# A minibinder against a GCN5-related N-acetyltransferase

The target was a GCN5-related N-acetyltransferase from Sediminispirochaeta, possibly a single domain of the protein, and the binder was an 80-residue helical miniprotein. Every structure and outcome described here came from computation, with nothing measured at the bench.

Target sequence: MIRPATIEDTKPIAHIIIKAWEQAYTGIIDPDYPKNMKESTFIDIIGSNILQERETIFLYEDHAQIRGFISGKRQEGTYDCQVIGFYILPEYQGKGIGTALLSHMKHHFKAQGCKAMIIWTLLHAKNNSFYKNQGGIASENAQLEIGSRRYPGVGFSYTL

Starting design: MDIEEFMDLLLILLKRYGVDEEDVDFEDARKLIEMLLNGEITEEEAEEYVKEALKDNKKYLEVMMEIIEQVIILKGRDIN

The starting design leaned on the target with its first and fourth helices and its C-terminal tail. On helix 1, binder E5 hydrogen-bonded to target N49, while D8 and R16 formed salt bridges with target R54 and D44. On helix 4, binder E66 paired with target K38, and I73 and L74 lay against target Y33 and F42, respectively. In the tail, binder I79 nestled among target W21, T121, L122, L144 and I146, and N80 hydrogen-bonded to the backbone of the target's strands.

Each trial edited the parent sequence, meaning the best design up to that point, and was compared with it.

## Trial 1: Positions 2, 76 and 78

D2->T, G76->A and D78->G were together predicted to boost binding. Binder G76 had only grazed the target, whereas alanine's methyl group packed against target W21 and I146. Binder D78 had rested on target I84, and glycine instead formed a backbone-to-backbone hydrogen bond with it. Position 2 had no lasting contact either way. A filled hydrophobic gap and a more pliable tail were both plausible benefits, though neither was tested alone. All three edits entered the parent sequence.

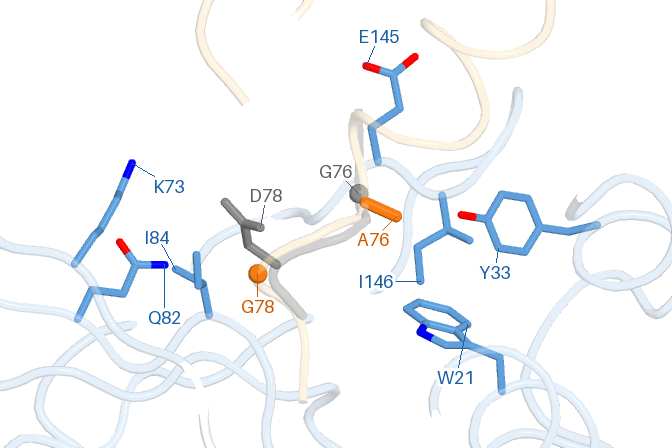
D78->G and G76->A near target W21, I84 and I146, with old side chains in gray, new ones in orange and target residues in blue. Dashes in these pictures mark polar contacts in a single prediction; the text goes by what most predictions agree on, which may be fewer bonds.

## Trial 2: Positions 5, 69 and 80

With E5->W, E69->Q and N80->L, the modelled interface deteriorated sharply, and the binder could not be placed reliably. In the parent sequence, binder E5 had bonded to target N49, E69 to K38, and N80 to the backbone of V83, G85, F86 and W120. Leucine has no side-chain amide to satisfy such backbone groups, which made it a suspect, but the three edits could not be separated. None was kept.

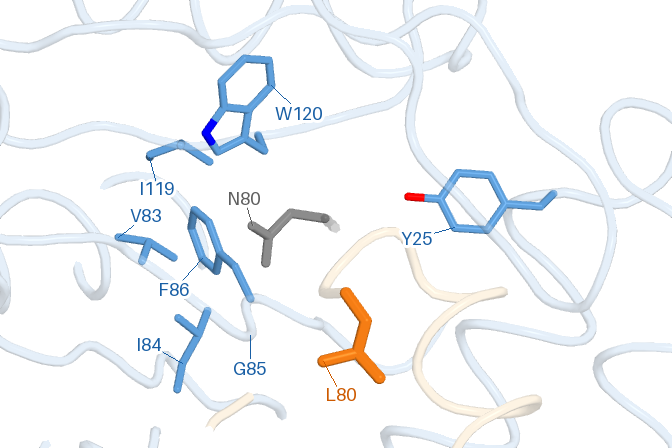
N80->L, overlaid on the earlier pose, beside target V83, G85, F86 and W120.

## Trial 3: Position 69

E69->I was predicted to diminish binding. Binder E69 had formed a salt bridge with target K38, while isoleucine found no lasting partner. Losing the charge pair was the likely cost, and new packing between binder K75 and target E145 did not make up the difference. Glutamate stayed.

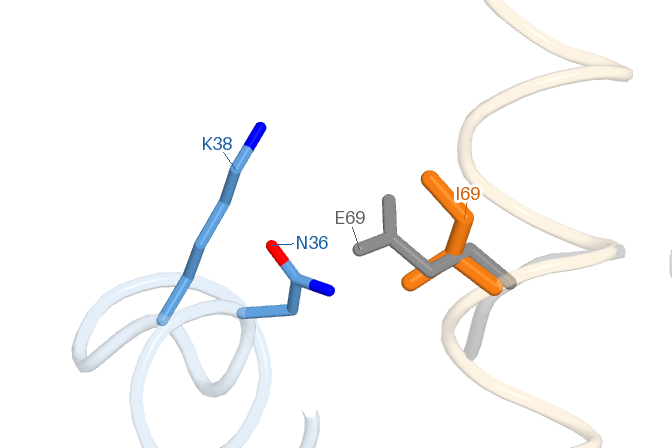
E69->I beside target N36 and K38.

## Trial 4: Positions 9, 12 and 16

The modelled interface deteriorated greatly under L9->Q, I12->L and R16->K. Binder position 9 traded packing on target I45 for a hydrogen bond to S48, and position 12 left target D44 to brush S48. K16 preserved the salt bridge with D44. Binder E5 and D8 also lost their hydrogen bonds to target N49 and S48, suggesting that helix 1 as a whole sat less well. The edits were dropped.

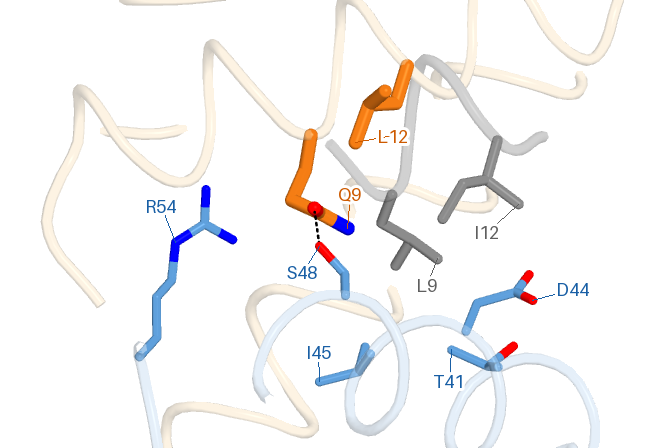
L9->Q and I12->L near target D44, I45 and S48.

## Trial 5: Position 79

Binding was predicted to diminish with I79->L. Leucine retained the packing on target W21, T121, L122, L144 and I146, kept a backbone hydrogen bond to Y87, and even reached W120. The contacts therefore did not explain the result, although isoleucine's branching near the backbone may have suited this pocket better. I79 remained.

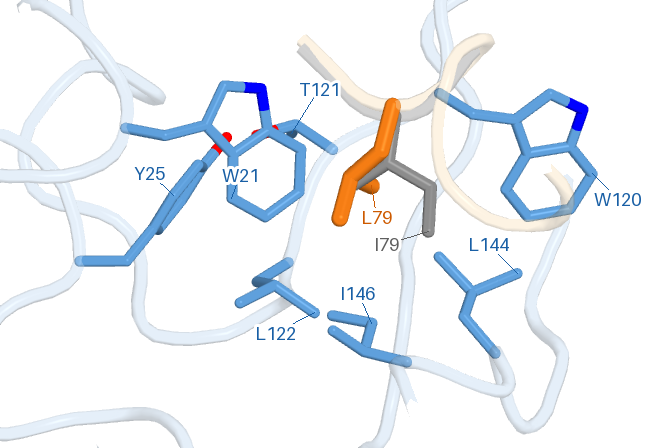
I79->L among target W21, W120, L122, L144 and I146.

## Trial 6: Position 72

I72->R improved the modelled interface. Both side chains packed on target G147, and arginine added no salt bridge, so the local contacts offered little explanation. Elsewhere, binder I73 gained contact with target F42 and L9 with D44, while D8 lost its bond to S48. A subtle reseating of the helices may have been responsible. R72 joined the parent sequence.

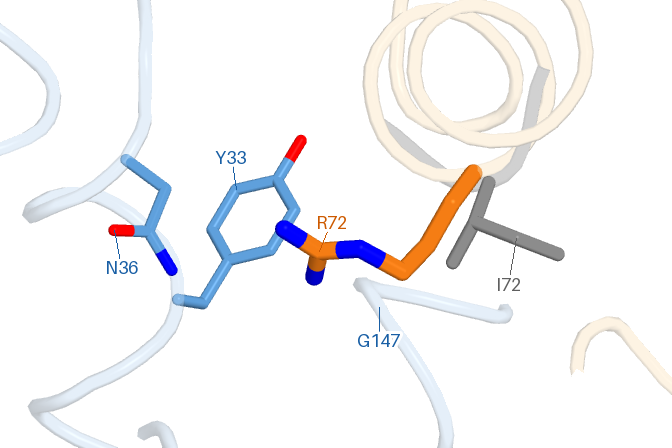
I72->R near target Y33, N36 and G147.

## Trial 7: Positions 52, 66 and 73

E52->K, E66->Y and I73->V were predicted to diminish binding severely. The binder shifted on the target. Its position 66 exchanged the salt bridge with target K38 for a hydrogen bond to D44, and position 73 slid from target Y33, M37 and F42 to T41, F42 and I45. Position 52 stayed clear of the interface. Binder M1 and E5 lost their holds on target I45 and N49, so the disturbance extended to helix 1. The parent sequence stood.

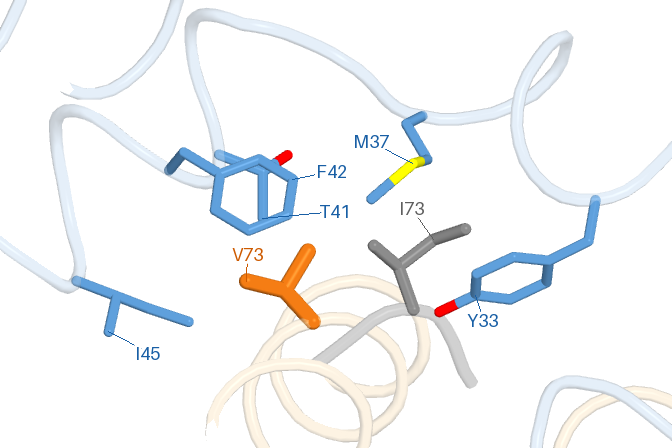
I73->V near target Y33, M37, T41, F42 and I45.

## Trial 8: Positions 11, 76 and 78

A large deterioration of the modelled interface followed L11->K, A76->G and G78->M. Without its methyl group, binder position 76 lost target W21 and merely skimmed I146. M78 packed on target L144 but gave up the backbone bond to I84. Both features gained in trial 1 were thus undone. Position 11 had no lasting target contact, though a lysine there might have unsettled the binder's own fold. All three edits were discarded.

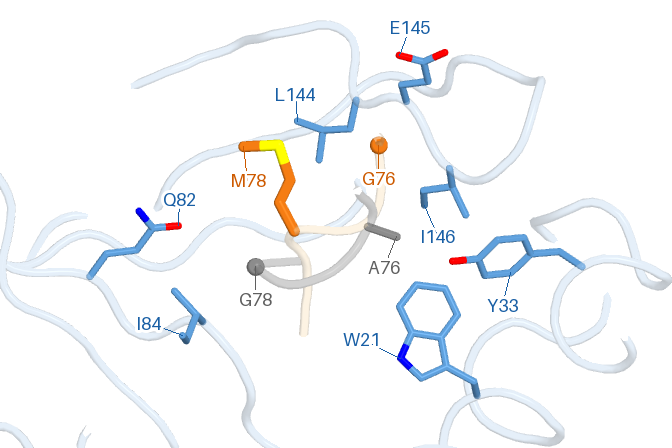
G78->M and A76->G near target W21, I84, L144 and I146.

## Trial 9: Positions 5, 69 and 77

The combination of E5->P, E69->D and R77->H was predicted to diminish binding markedly. Binder P5 still touched target N49 and R54 but lost the hydrogen bond to N49 and the packing on I45. H77, shorter than arginine and usually neutral, lost the salt bridge with target E55. Position 69, by now only grazing target N36, changed little. The two lost polar links were the likelier causes, and nothing was carried forward.

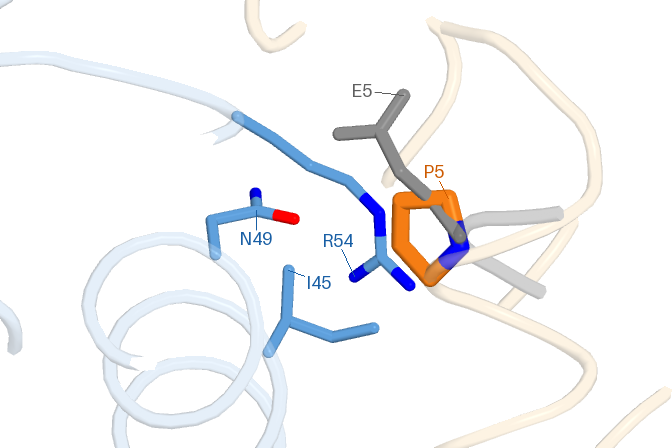
E5->P beside target I45, N49 and R54.

## Trial 10: Position 66

On its own, E66->Y made the modelled interface deteriorate drastically, leaving no dependable pose. Binder E66 had paired with target K38, and a bulky, neutral ring could not supply that charge. The result suggested that this edit alone could have accounted for the setback in trial 7. E66 was retained.

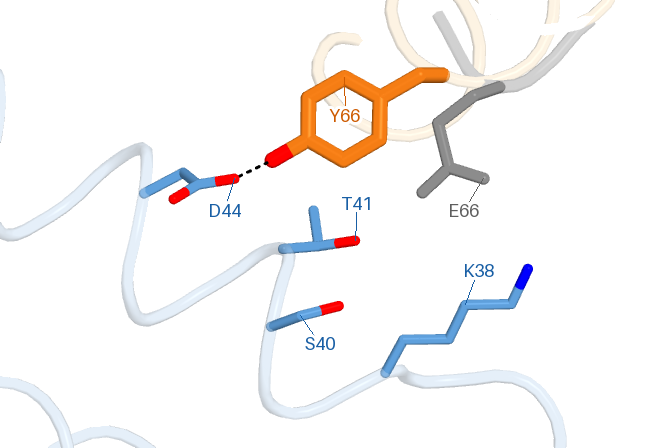
E66->Y near target K38, T41 and D44.

## Trial 11: Position 73

I73->V was predicted to diminish binding steeply. Valine kept the backbone hydrogen bond to target Y33 and the packing on Y33 and M37, and it touched N36, but it no longer reached F42. Although valine had met F42 in the shifted pose of trial 7, it had lost Y33 there. Isoleucine's extra carbon apparently let one side chain span both rings, and I73 stayed.

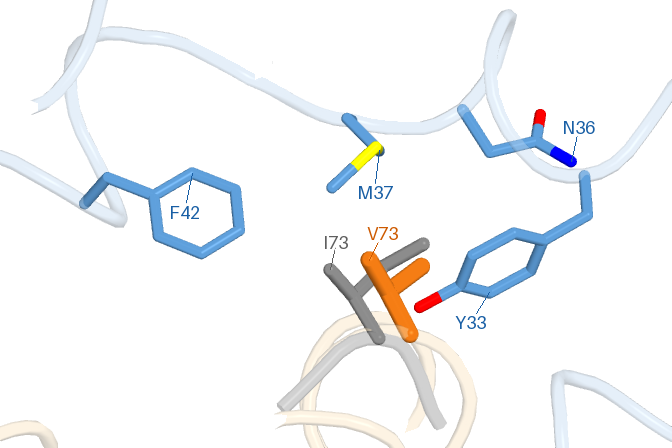
I73->V among target Y33, N36, M37 and F42.

## Trial 12: Positions 72, 73 and 78

The modelled interface deteriorated heavily with R72->I, I73->V and G78->P. Binder I72 only brushed target G147, and V73 again missed F42. Proline, which has no backbone NH and restricts the chain, lost the bond to target I84, although it packed on W21 and F42 and bonded to Y87. Binder A76 also lost W21. Since I73->V had been costly alone, proline's share was uncertain. The set was rejected.

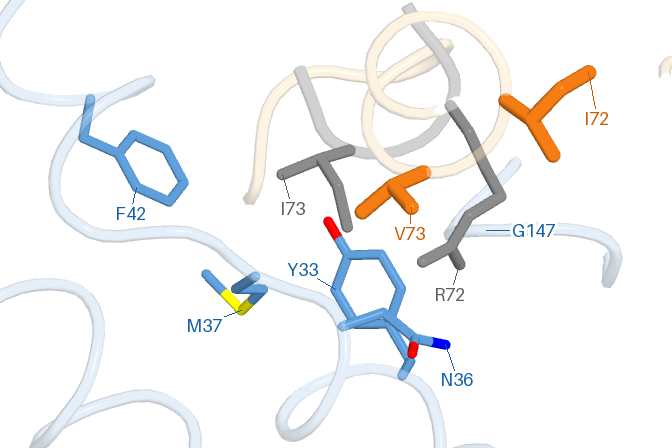
I73->V and R72->I near target Y33, F42 and G147.

## Trial 13: Position 77

A major drop in binding was predicted for R77->I, and no trustworthy pose emerged. Binder R77 had formed a salt bridge with target E55. Despite nearby hydrophobic residues such as target F42 and I84, a short nonpolar side chain was no substitute, which suggested a need for arginine's reach and charge. R77 was kept.

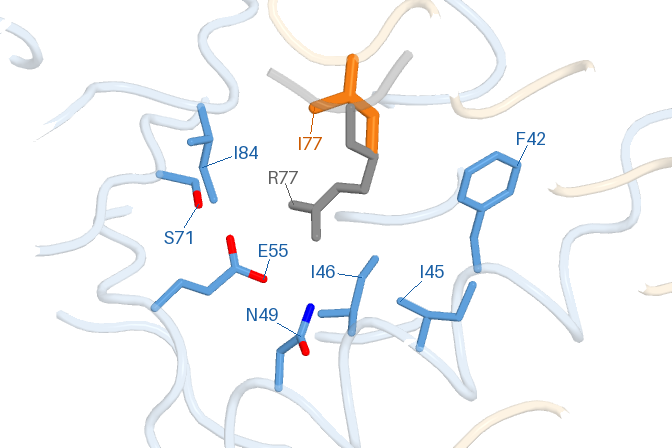
R77->I near target F42, E55 and I84.

## Trial 14: Position 5

E5->G caused the modelled interface to deteriorate substantially. Binder E5 had packed on target I45, N49 and R54 and hydrogen-bonded to N49, whereas glycine scarcely reached R54. The edit removed a like-charge clash with target E55, but the lost contacts, and perhaps glycine's poor helix propensity, appeared to matter more. E5 remained.

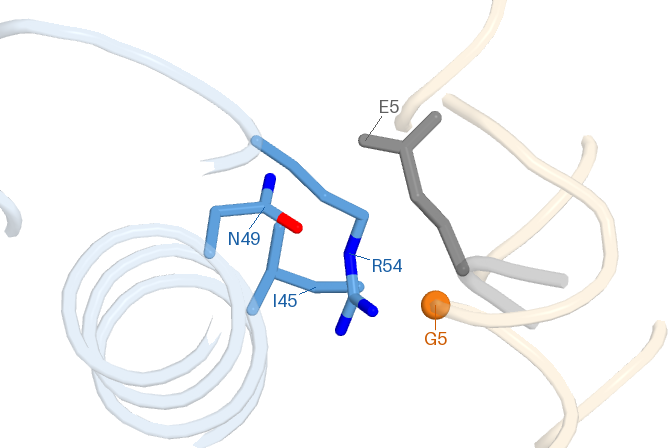
E5->G beside target I45, N49 and R54.

## Trial 15: Position 72

R72->N was predicted to diminish binding. Asparagine still packed on target G147, and binder Q70 even gained contacts with target N36 and K38, so the contacts did not account for the decline. Arginine's length, charge or greater helix propensity might have set it apart from both asparagine and isoleucine. The parent sequence kept R72.

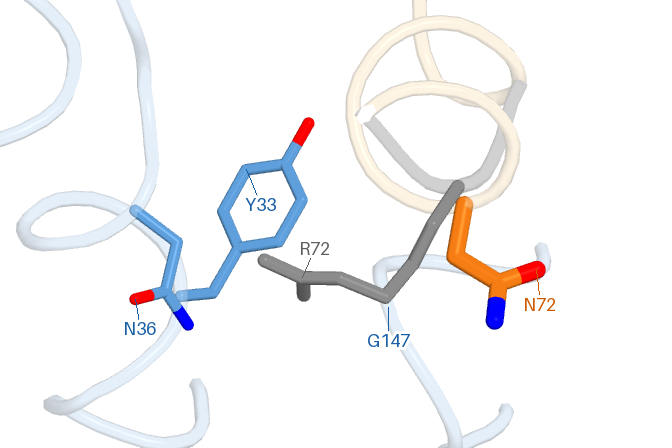
R72->N near target Y33, N36 and G147.

## Trial 16: Positions 12, 77 and 80

Under I12->R, R77->N and N80->K, the modelled interface deteriorated profoundly, with no settled placement for the binder. The edits replaced the residue that had packed on target D44, the partner of target E55, and the amide that had bonded to the target's strands. Any of these changes could have contributed, and none was adopted.

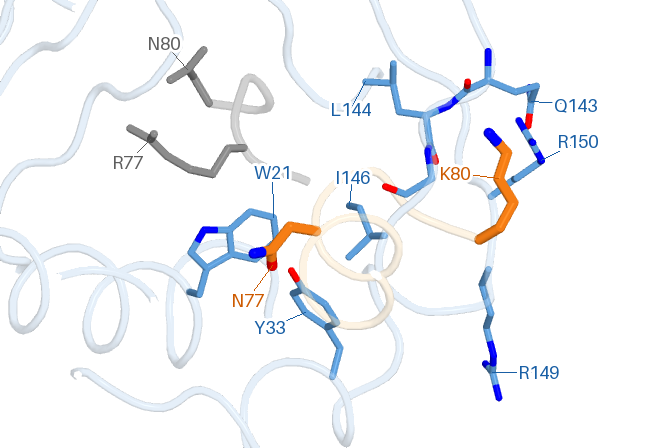
N80->K and R77->N, overlaid on the earlier pose, with target W21, L144, E145 and I146.

## Trial 17: Positions 16, 76 and 77

R16->E, A76->V and R77->K were predicted to diminish binding greatly, and the pose became unreliable. Binder E16 put a negative charge where arginine had paired with target D44. Valine may have crowded alanine's niche against target W21 and I146, while lysine kept the charge at 77 but lacked arginine's broad hydrogen-bonding tip. Their separate effects were unknown, and the parent sequence was unchanged.

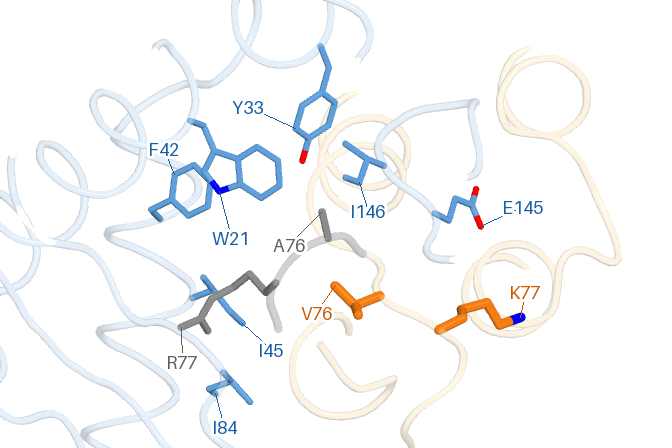
R77->K and A76->V, overlaid on the earlier pose, near target W21, F42 and I146.

## Trial 18: Position 79

With I79->V, the modelled interface deteriorated. Valine packed on target T121, L122 and L144 and picked up W21, but it lost I146 and the backbone bond to Y87. Together with the leucine result, this suggested that the pocket favored both the size and the branching of isoleucine. I79 stayed.

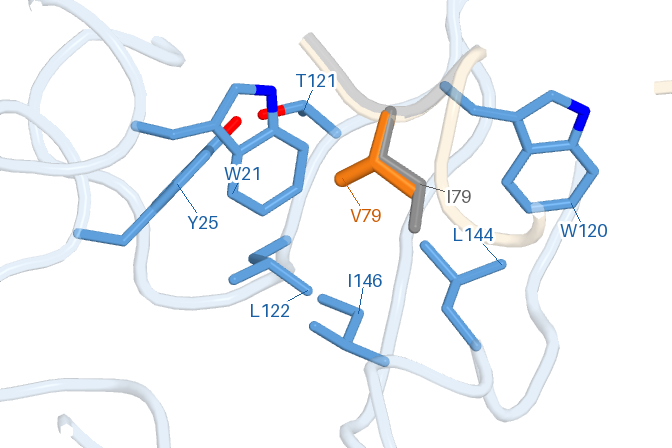
I79->V among target W21, T121, L122, L144 and I146.

## The final design

The best design came from trial 6 and carried D2->T, I72->R, G76->A and D78->G. Its interface was modelled with confidence, and it was predicted to bind far better than the starting design.

Final sequence: MTIEEFMDLLLILLKRYGVDEEDVDFEDARKLIEMLLNGEITEEEAEEYVKEALKDNKKYLEVMMEIIEQVRILKARGIN

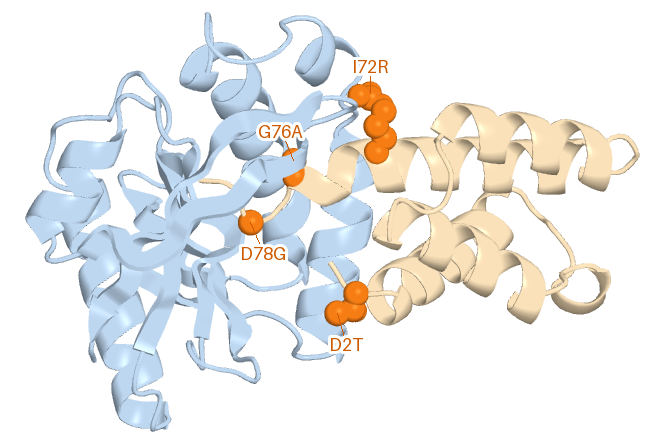
The final complex, with the target in pale blue, the binder in pale orange and side chains that differ from the start as orange spheres.

## What this target wants from a binder

The predictions favored closely fitted hydrophobic side chains on helix 4 and the tail: isoleucine at binder position 73 to span target Y33 and F42, and isoleucine at 79 to sit against L122, L144 and I146. Around them, single edits supported glutamate at binder position 5 for target N49, glutamate at 66 for K38, and arginine at 77 for E55. Arginine was also preferred at 72, and glutamate over isoleucine at 69, although the final design lacked the salt bridge from 69.

Evidence from combined edits was less certain. It favored alanine at binder position 76 against target W21 and I146, glycine at 78 for backbone pairing with I84, and asparagine at 80 to bond with the target's strands. It also favored keeping binder L9, I12 and R16 around target D44.

The predictions argued against replacing charged partners with hydrophobic residues, putting glycine at position 5, or treating leucine and valine as equivalents of isoleucine. At these positions, even a one-carbon change or a moved branch was enough to diminish predicted binding.